Side-chain substitutions in a nanobody against 7,8-dihydroneopterin aldolase

The target was 7,8-dihydroneopterin aldolase from Acidihalobacter: MDTVFIRGLRVETRIGVYSWERRIRQILRVDVELASDNARAATSEDIADTVNYAEVADRLHALGVAQDWTLVESYAERAAATILDEFDTPWVRIAVTKEVRLPQRTEVGVVIERGRHPGASA

The starting nanobody, numbered sequentially along its chain, was: QVQLVESGGGLVQAGGSLRLSCAASGSISNIVLTGWYRQAPGKQRELVAAIFSDGDTLYADSVKGRFTISRDNAKNTVYLQMNSLKPGDTAVYYCNLVKRSGGDYPDYWGQGTQVTVSS

A model of the two together, with the target as the first chain:
């Protein structure tokens, strides 16, 4: 089974282990890959036969503003669970990237996979 | 330890300008950011502007285009230039400095300076 992706999704949130981090608005970069039947969607040309990535993006934006976050891991876990629970896909990979100053600008983040990968043998 | 002294507050007519200063002294190495917060009576303290050690700045939406934060490293002083002031900008303004110390990020606050904008 093929995948579809969203890359470079900007999610506004307040995130960090330190109180000063949660006092400022930050942008996470979220990259999502979902299992999808791309061959079926290509044949039917029906949006009902593919994952609605606009709705996925809206849901991930909403999740980011719904609460303050401490760990990028927690956001990623909740995002993956949300996608598997609310969208018709058996598998998701999510990368969540946060820019930090250590003391130079650098990017830190996590990549998680949840569900059953479409290419795996049953 | 870090001491922060704010100055430049006062009474100003709507549409006018003020410049706030925050002078830092003491153990001021490894600064991450210096920022300005404000608190009006009965309201929560809110971020107004911050400047990071690398020179990046950020602003609350309510002050973008009107306020400018800047830094003079020779004087260890951060400024908030406030233009086009509105009665809604009336608050006590606090300076905040965050530094890195070991594995921790202690922050320090000034005593506050009153800004009052009359109509």
């Amino acid at each position: 089974m093929d995948t579809v992706f969203i890359r470079g999704l900007r999610v506004e949130t307040r995130i960090g282990v330190y109180s000063w981090e949660r006092r400022i608005r930050q942008i996470l970069r979220v990259d999502v890959e979902l299992a999808s039947d791309n061959a079926r969607a290509a044949t039917s040309e029906d949006i009902a036969d593919t994952v609605n990535y606009a709705e996925v993006a809206d849901r991930l934006h909403a999740l980011g503003v719904a609460q303050d976050w401490t760990l990028v891991e927690s956001y990623a876990e909740r995002a993956a669970a949300t996608i598997l629970d609310e969208f018709d896909t058996p598998w998701v990979r999510i990368a969540v990237t946060k820019e930090v100053r250590l003391p130079q600008r650098t990017e830190v983040g996590v990549v998680i996979e949840r569900g059953r990968h479409p290419g795996a043998s049953a | 330890q870090v001491q922060l002294v704010e100055s430049g507050g006062g009474l100003v007519q709507a549409g006018g300008s003020l410049r706030l200063s925050c002078a830092a002294s003491g153990s001021i190495s490894n600064i991450v950011l210096t920022g300005w917060y404000r608190q009006a009576p009965g309201k929560q303290r809110e971020l107004v502007a911050a400047i990071f050690s690398d020179g990046d700045t950020l602003y609350a939406d309510s002050v973008k285009g009107r306020f400018t934060i800047s830094r003079d490293n020779a004087k260890n002083t951060v400024y908030l230039q406030m233009n086009s002031l509105k009665p809604g900008d009336t608050a006590v303004y606090y300076c905040n400095l965050v530094k890195r110390s070991g594995g921790d990020y202690p922050d320090y606050w000034g005593q506050g300076t009153q800004v009052t904008v009359s109509s």

All structures and binding effects described here were computed, not measured.

The first variant combined Y105V and D107W in CDR3 and ranked far worse than the starting design. The nanobody's Y105 had rested against the target's Y18 and W20, while D107 had formed a salt bridge with the target's R23. The variant could not be placed reliably on the target, so its new contacts were unknown. Valine offers much less surface than an aromatic ring, and tryptophan is bulky and cannot balance an arginine's charge, so either substitution could have been responsible. The starting design remained the template, meaning the best design so far and the one on which the next variant was built.

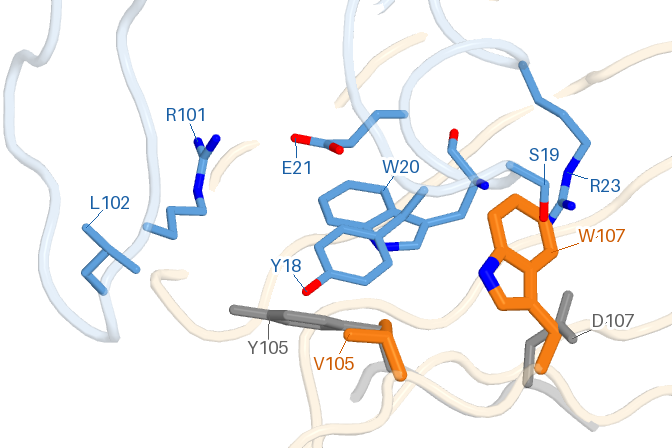
Y105V and D107W laid onto the earlier design's pose near target Y18, W20 and R23, with old side chains in gray, new ones in orange and target residues in blue. These views use one predicted model apiece and draw its polar contacts as dashes; some don't hold up in repeat predictions, and the text doesn't count them.

D107E, made alone in CDR3, outperformed the template in silico. Like the aspartate, the glutamate paired with the target's R23, but it also lay against the target's W20. Its extra methylene group probably let it touch the ring while keeping the charge in reach of the arginine. Elsewhere, the nanobody's V32 gained contact with target R101 and P103, and its Y105 made a hydrogen bond to the backbone of R101, although N96 lost its hydrogen bond to R23. This variant became the template.

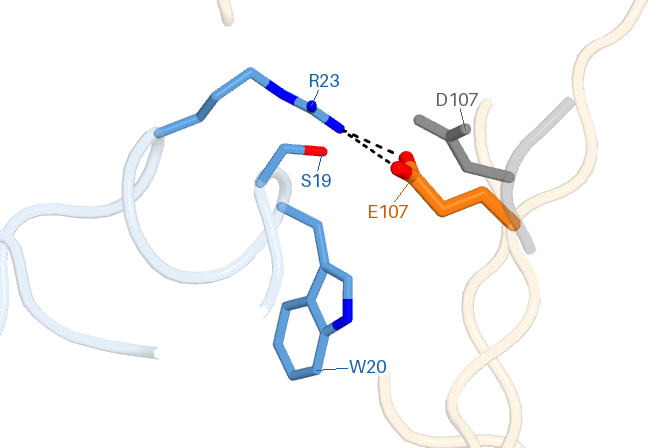
D107E with target S19, W20 and R23.

With N30D in CDR1, the ranking was essentially unchanged. The asparagine had only grazed the target's P103, and the aspartate found no lasting partner. The nanobody's V32 also slipped away from target R101 and P103, at no evident cost. Position 30 seemed too peripheral for an added charge to matter, and the substitution was not kept.

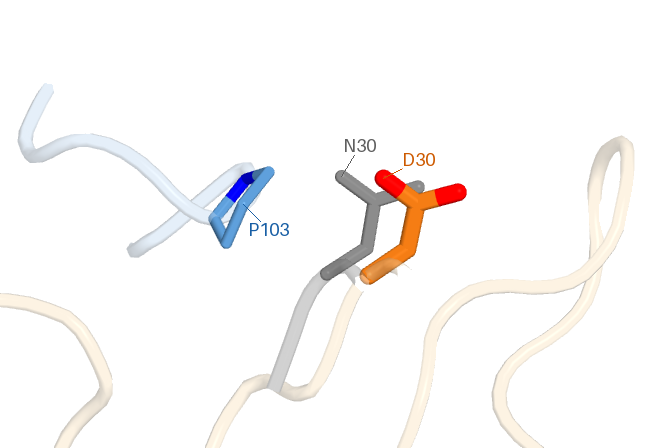
N30D with target P103.

Pairing D56E in CDR2 with G103T in CDR3 gave a variant that ranked worse. E56 preserved the aspartate's salt bridges to the target's R101 and R105, and T103 made a backbone hydrogen bond to the target's Y18, which the glycine had only brushed. The losses lay elsewhere: the nanobody's D54 and Y105 gave up their bonds to target R101, and V32 left target P103. A longer acid might have disturbed the arrangement around the arginines, or threonine might have restricted a loop that relied on glycine's flexibility. Neither substitution was retained.

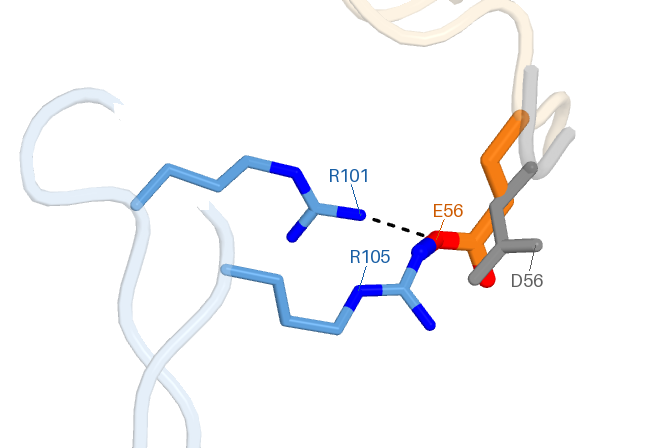
D56E with target R101 and R105.

The next variant carried F52A in CDR2 and E107I in CDR3, and it underperformed in silico by a wide margin. In the template, F52 lay against the target's R101, and E107 engaged the target's W20 and R23. No dependable model of the new complex emerged. Alanine removed a ring well suited to lying along an arginine, while isoleucine removed the charge that complemented R23. Both were plausible costs, and the pair was dropped.

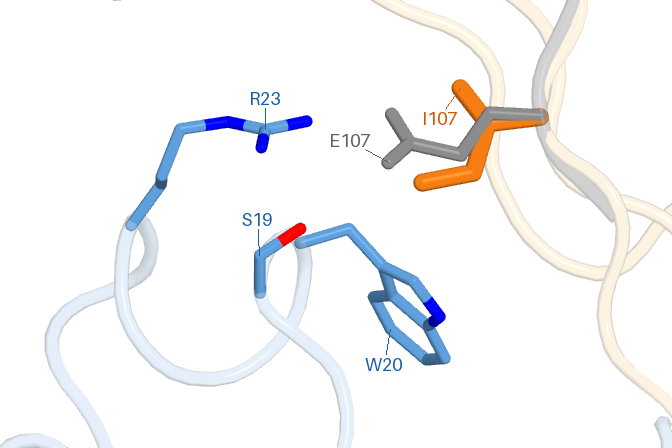
E107I laid onto the earlier design's pose, with target S19, W20 and R23.

V98M, a single substitution in CDR3, ranked far worse. The valine had sat against the target's W20, and with methionine the nanobody had no convincing predicted position on the target. Since both residues are hydrophobic, shape was the likelier problem: a long, flexible chain may not have fitted where a short, branched one did. The template kept its valine.

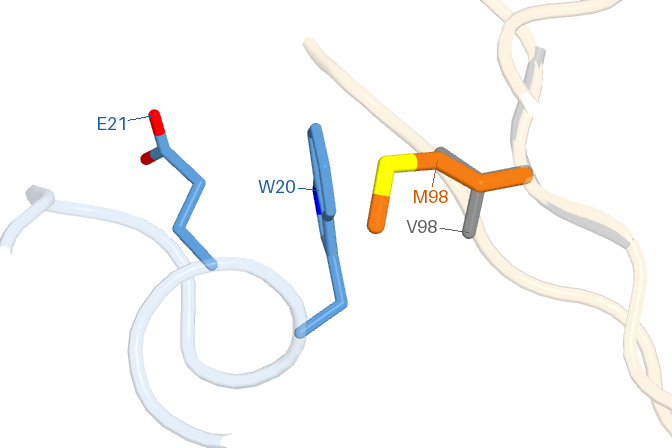
V98M laid onto the earlier design's pose, with target W20 and E21.

V32I in CDR1 and Y105F in CDR3 together ranked better than the template. Isoleucine kept the valine's contacts with target W20, R101 and P103 and reached L102 as well. F105 stayed against target Y18 and W20, and the tyrosine's hydrogen bond to the backbone of R101 gave way to one between the nanobody's backbone and W20. Nearby, the nanobody's R100 gained a hydrogen bond to the backbone of target L102, and its D104 gained one to target Y18. Slightly more hydrocarbon at position 32 and a less polar ring at 105 may both have suited this largely hydrophobic patch, though their effects could not be separated. Both went into the new template.

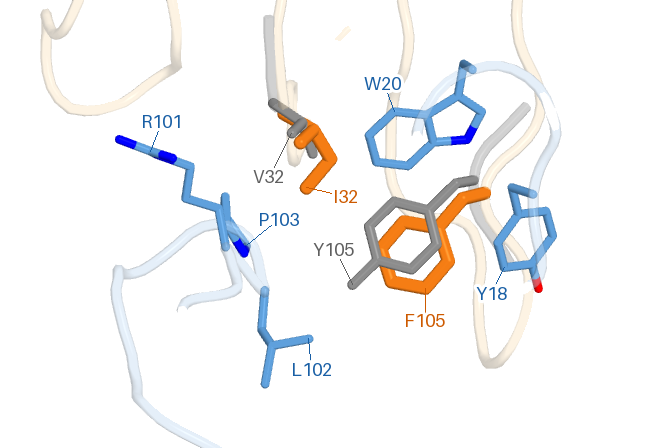
Y105F and V32I with target Y18, W20, R101, L102 and P103.

A variant with D56N in CDR2 and G103A in CDR3 underperformed heavily in silico. Where D56 had formed salt bridges with the target's R101 and R105, the neutral asparagine made only marginal contact. A103 formed a backbone hydrogen bond to the target's Y18, but the nanobody's D104 lost its bond to that tyrosine and F105 lost its backbone bond to W20. Removing a negative charge beside the arginines was a natural explanation. However, this variant and the earlier D56E variant both also replaced G103, so the glycine could have mattered too. The template stayed as it was.

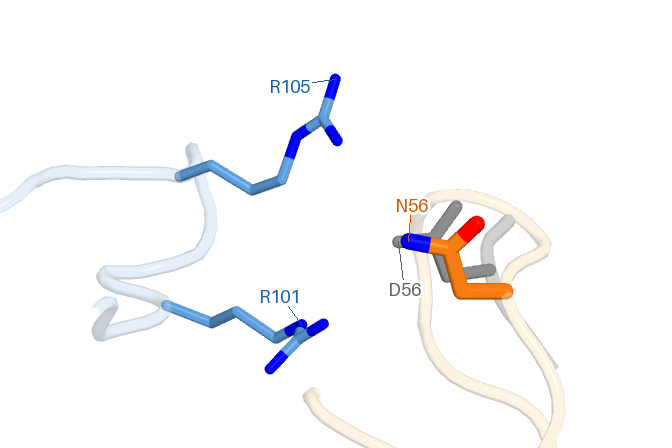
D56N with target R101 and R105.

L58D in CDR2 ranked worse. The leucine had made hydrophobic contact with the target's I24, whereas the aspartate turned to the target's R25, forming a salt bridge and a hydrogen bond to its backbone. Meanwhile, the nanobody's I32 lost touch with target P103, R100 lost its bond to L102, and F105 lost its backbone bond to W20. The new polar contacts apparently did not repay the lost packing and the loosening elsewhere, a reminder that an added salt bridge need not improve a design. The aspartate was discarded.

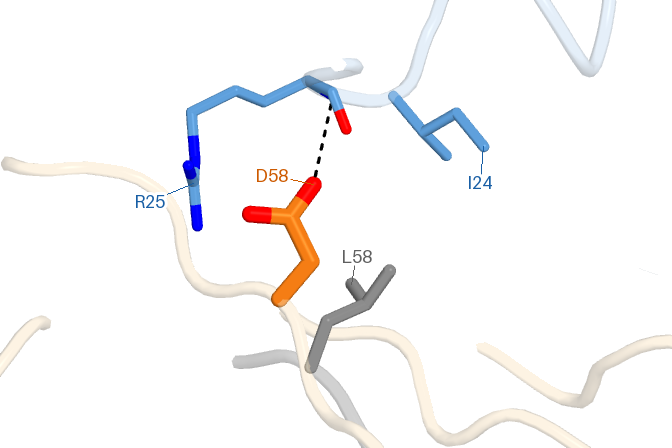
L58D with target I24 and R25.

Combining I31L in CDR1 with F52G in CDR2 produced a variant that ranked far worse. I31 had only skimmed the target's P103, while F52 had leaned on the target's I24 and R101. The modelled complex was too uncertain to show what replaced these contacts. Glycine, which removes the whole side chain and makes the backbone more flexible, was the more drastic change, but this pair alone could not establish the cause. It was not carried forward.

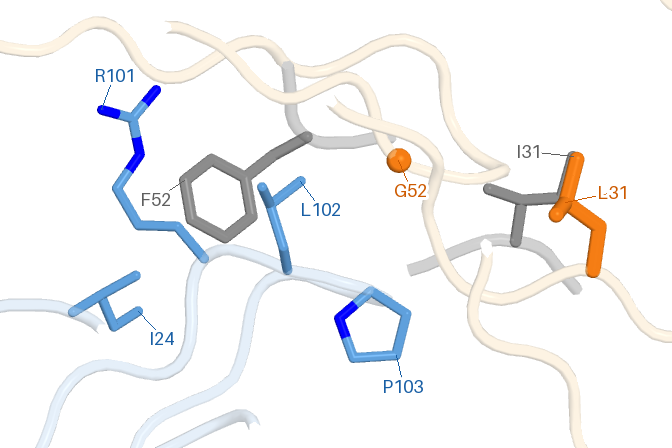
F52G and I31L with target I24, R101, L102 and P103.

I31L appeared again, this time with L58V in CDR2, and the variant outperformed the template in silico. L31 remained at the fringe of the target's P103, and V58 touched the target's I24 as the leucine had. The only other difference was the loss of the backbone hydrogen bond from the nanobody's F105 to target W20, so the contacts did not explain the gain. Valine did preserve the hydrophobic character that aspartate had removed, and the tolerance of L31 here pointed to F52G as the likely problem in the previous variant. I31L and L58V both joined the template.

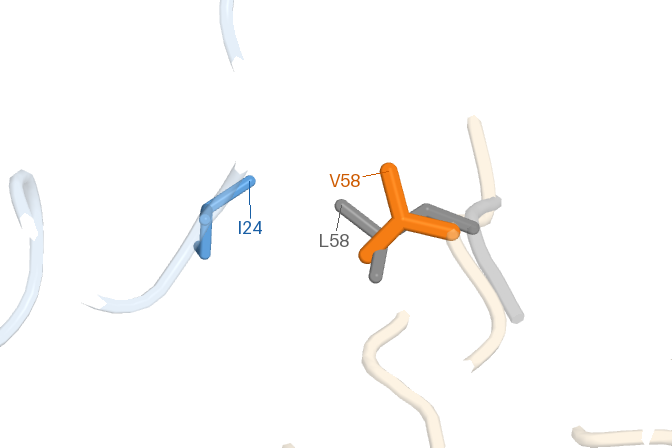
L58V with target I24.

I32M in CDR1, together with N96T in CDR3, ranked far below the template. I32 had nestled among the target's W20, R101, L102 and P103, while N96 lay just within reach of the target's R23. The variant yielded no trustworthy binding geometry. As at position 98, methionine may have been a poor stand-in for a compact, branched residue, although threonine could also have disturbed the base of CDR3. Neither was kept.

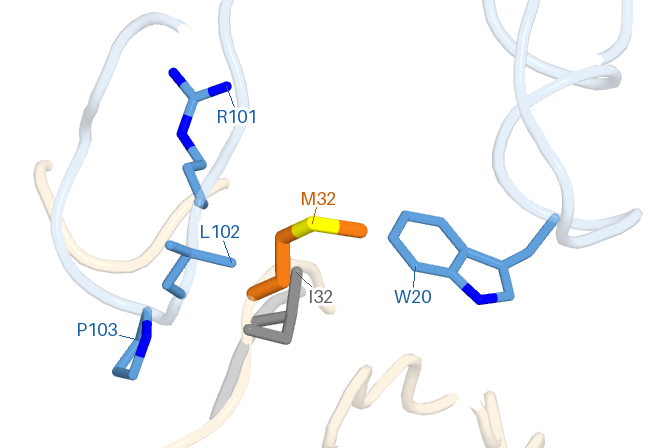
I32M laid onto the earlier design's pose, with target W20, R101, L102 and P103.

The variant with F52S in CDR2 and R100M in CDR3 also ranked far worse. Serine still touched the target's R101, though with much less surface to offer than phenylalanine. M100 settled against the target's P103 in place of the arginine's hydrogen bond to the backbone of L102, and the nanobody's G103 lost a backbone hydrogen bond to target Y18. The missing ring, the missing hydrogen-bond donor or both could have accounted for the result, and the template was left unchanged.

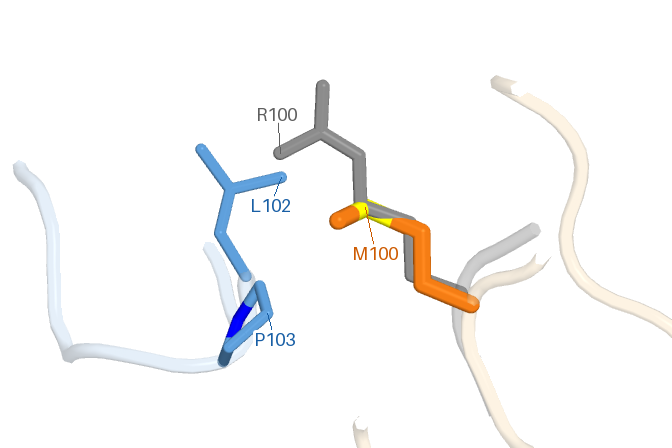
R100M with target L102 and P103.

D104E in CDR3 performed about as well as the template in silico. Glutamate made a hydrogen bond to the target's Y18 just as aspartate had, and no other contacts shifted. Unlike position 107, this site seemed indifferent to the length of its acid. The template retained D104.

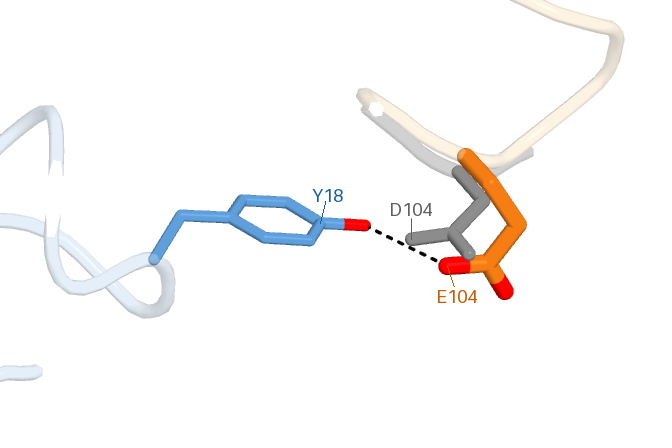
D104E with target Y18.

On its own, R100E in CDR3 ranked far worse. The arginine's hydrogen bond to the backbone of target L102 disappeared, and the glutamate made no persistent contact with the target. The nanobody's F105 came to rest against L102, which evidently did not compensate. Arginine can donate a hydrogen bond to a backbone carbonyl and a charged glutamate cannot. The reversal also put another acid into a loop already holding D104 and E107, which might have altered its shape. R100 stayed.

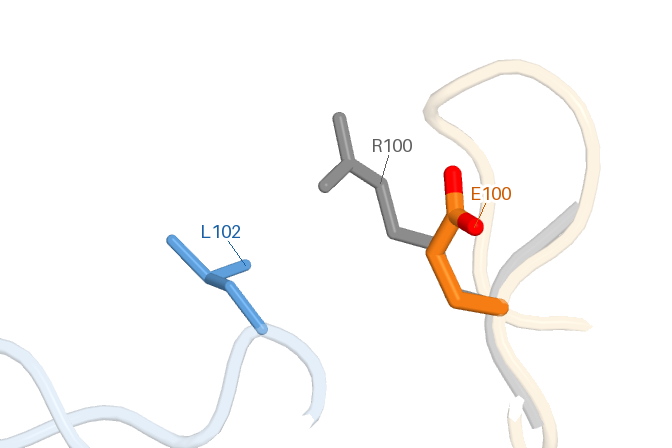
R100E with target L102.

L33Y in CDR1, combined with R100M in CDR3, strongly underperformed in silico. The tyrosine kept the leucine's contact with target W20, extended to I24 and formed a hydrogen bond with R23. M100 again traded the bond to target L102 for contact with P103. The nanobody's F52 and F105 gained contact with target I24 and L102, respectively, but I32 and D54 lost hold of target R101, and D56 lost its salt bridge to target R105. The larger residue at 33 may have shifted the interface, yet every variant lacking R100 had fared badly, so the tyrosine could not be judged separately. The pair was not adopted.

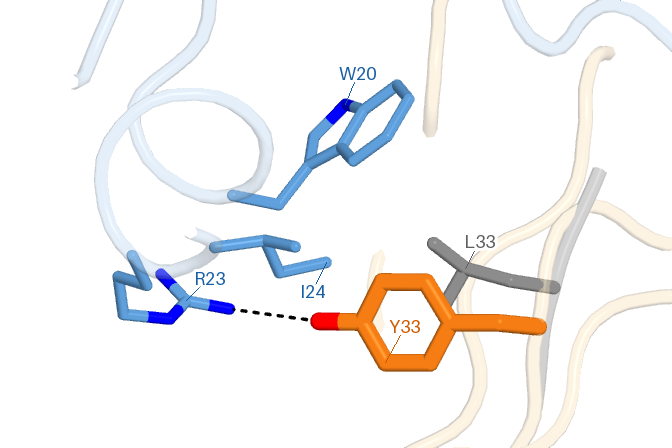
L33Y with target W20, R23 and I24.

The best design overall carried I31L, V32I, L58V, Y105F and D107E. It ranked far better than the starting nanobody, and its interface was predicted with moderate confidence.

Its sequence was: QVQLVESGGGLVQAGGSLRLSCAASGSISNLILTGWYRQAPGKQRELVAAIFSDGDTVYADSVKGRFTISRDNAKNTVYLQMNSLKPGDTAVYYCNLVKRSGGDFPEYWGQGTQVTVSS

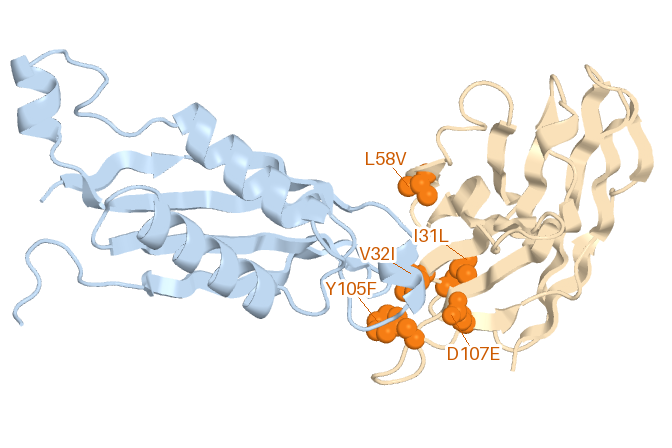
The final complex, with the target in pale blue, the nanobody in pale orange and the side chains that differ from the start as orange spheres.

Taken together, the predictions favored a hydrophobic cluster around the target's W20, built from the nanobody's I32, L33, V98 and F105, with I32 also reaching the target's R101 to P103 stretch and F105 covering Y18. They favored a ring at nanobody position 52 against target R101, although it was only ever removed alongside another substitution, and a modest hydrophobic residue at 58 against target I24. The target's arginines were matched by acids: glutamate at 107 for R23, aspartates at 54 and 56 for R101 and R105, and the framework's D61 for R25. Framework Y37 also held R23, though it was never varied, and neither were D54 and D61. Arginine was preferred at nanobody position 100, where it bonded to the backbone of target L102, while either acid served at 104 beside target Y18.

The clearest things to avoid, each tested alone, were methionine at nanobody position 98, aspartate at 58 and glutamate at 100. Paired substitutions also argued, less directly, against methionine at 32 or 100, shrinking the rings at 52 or 105, removing the charge at 56 or 107, and replacing G103. The predicted gains all came from conservative substitutions that kept each side chain's character and adjusted its length or shape.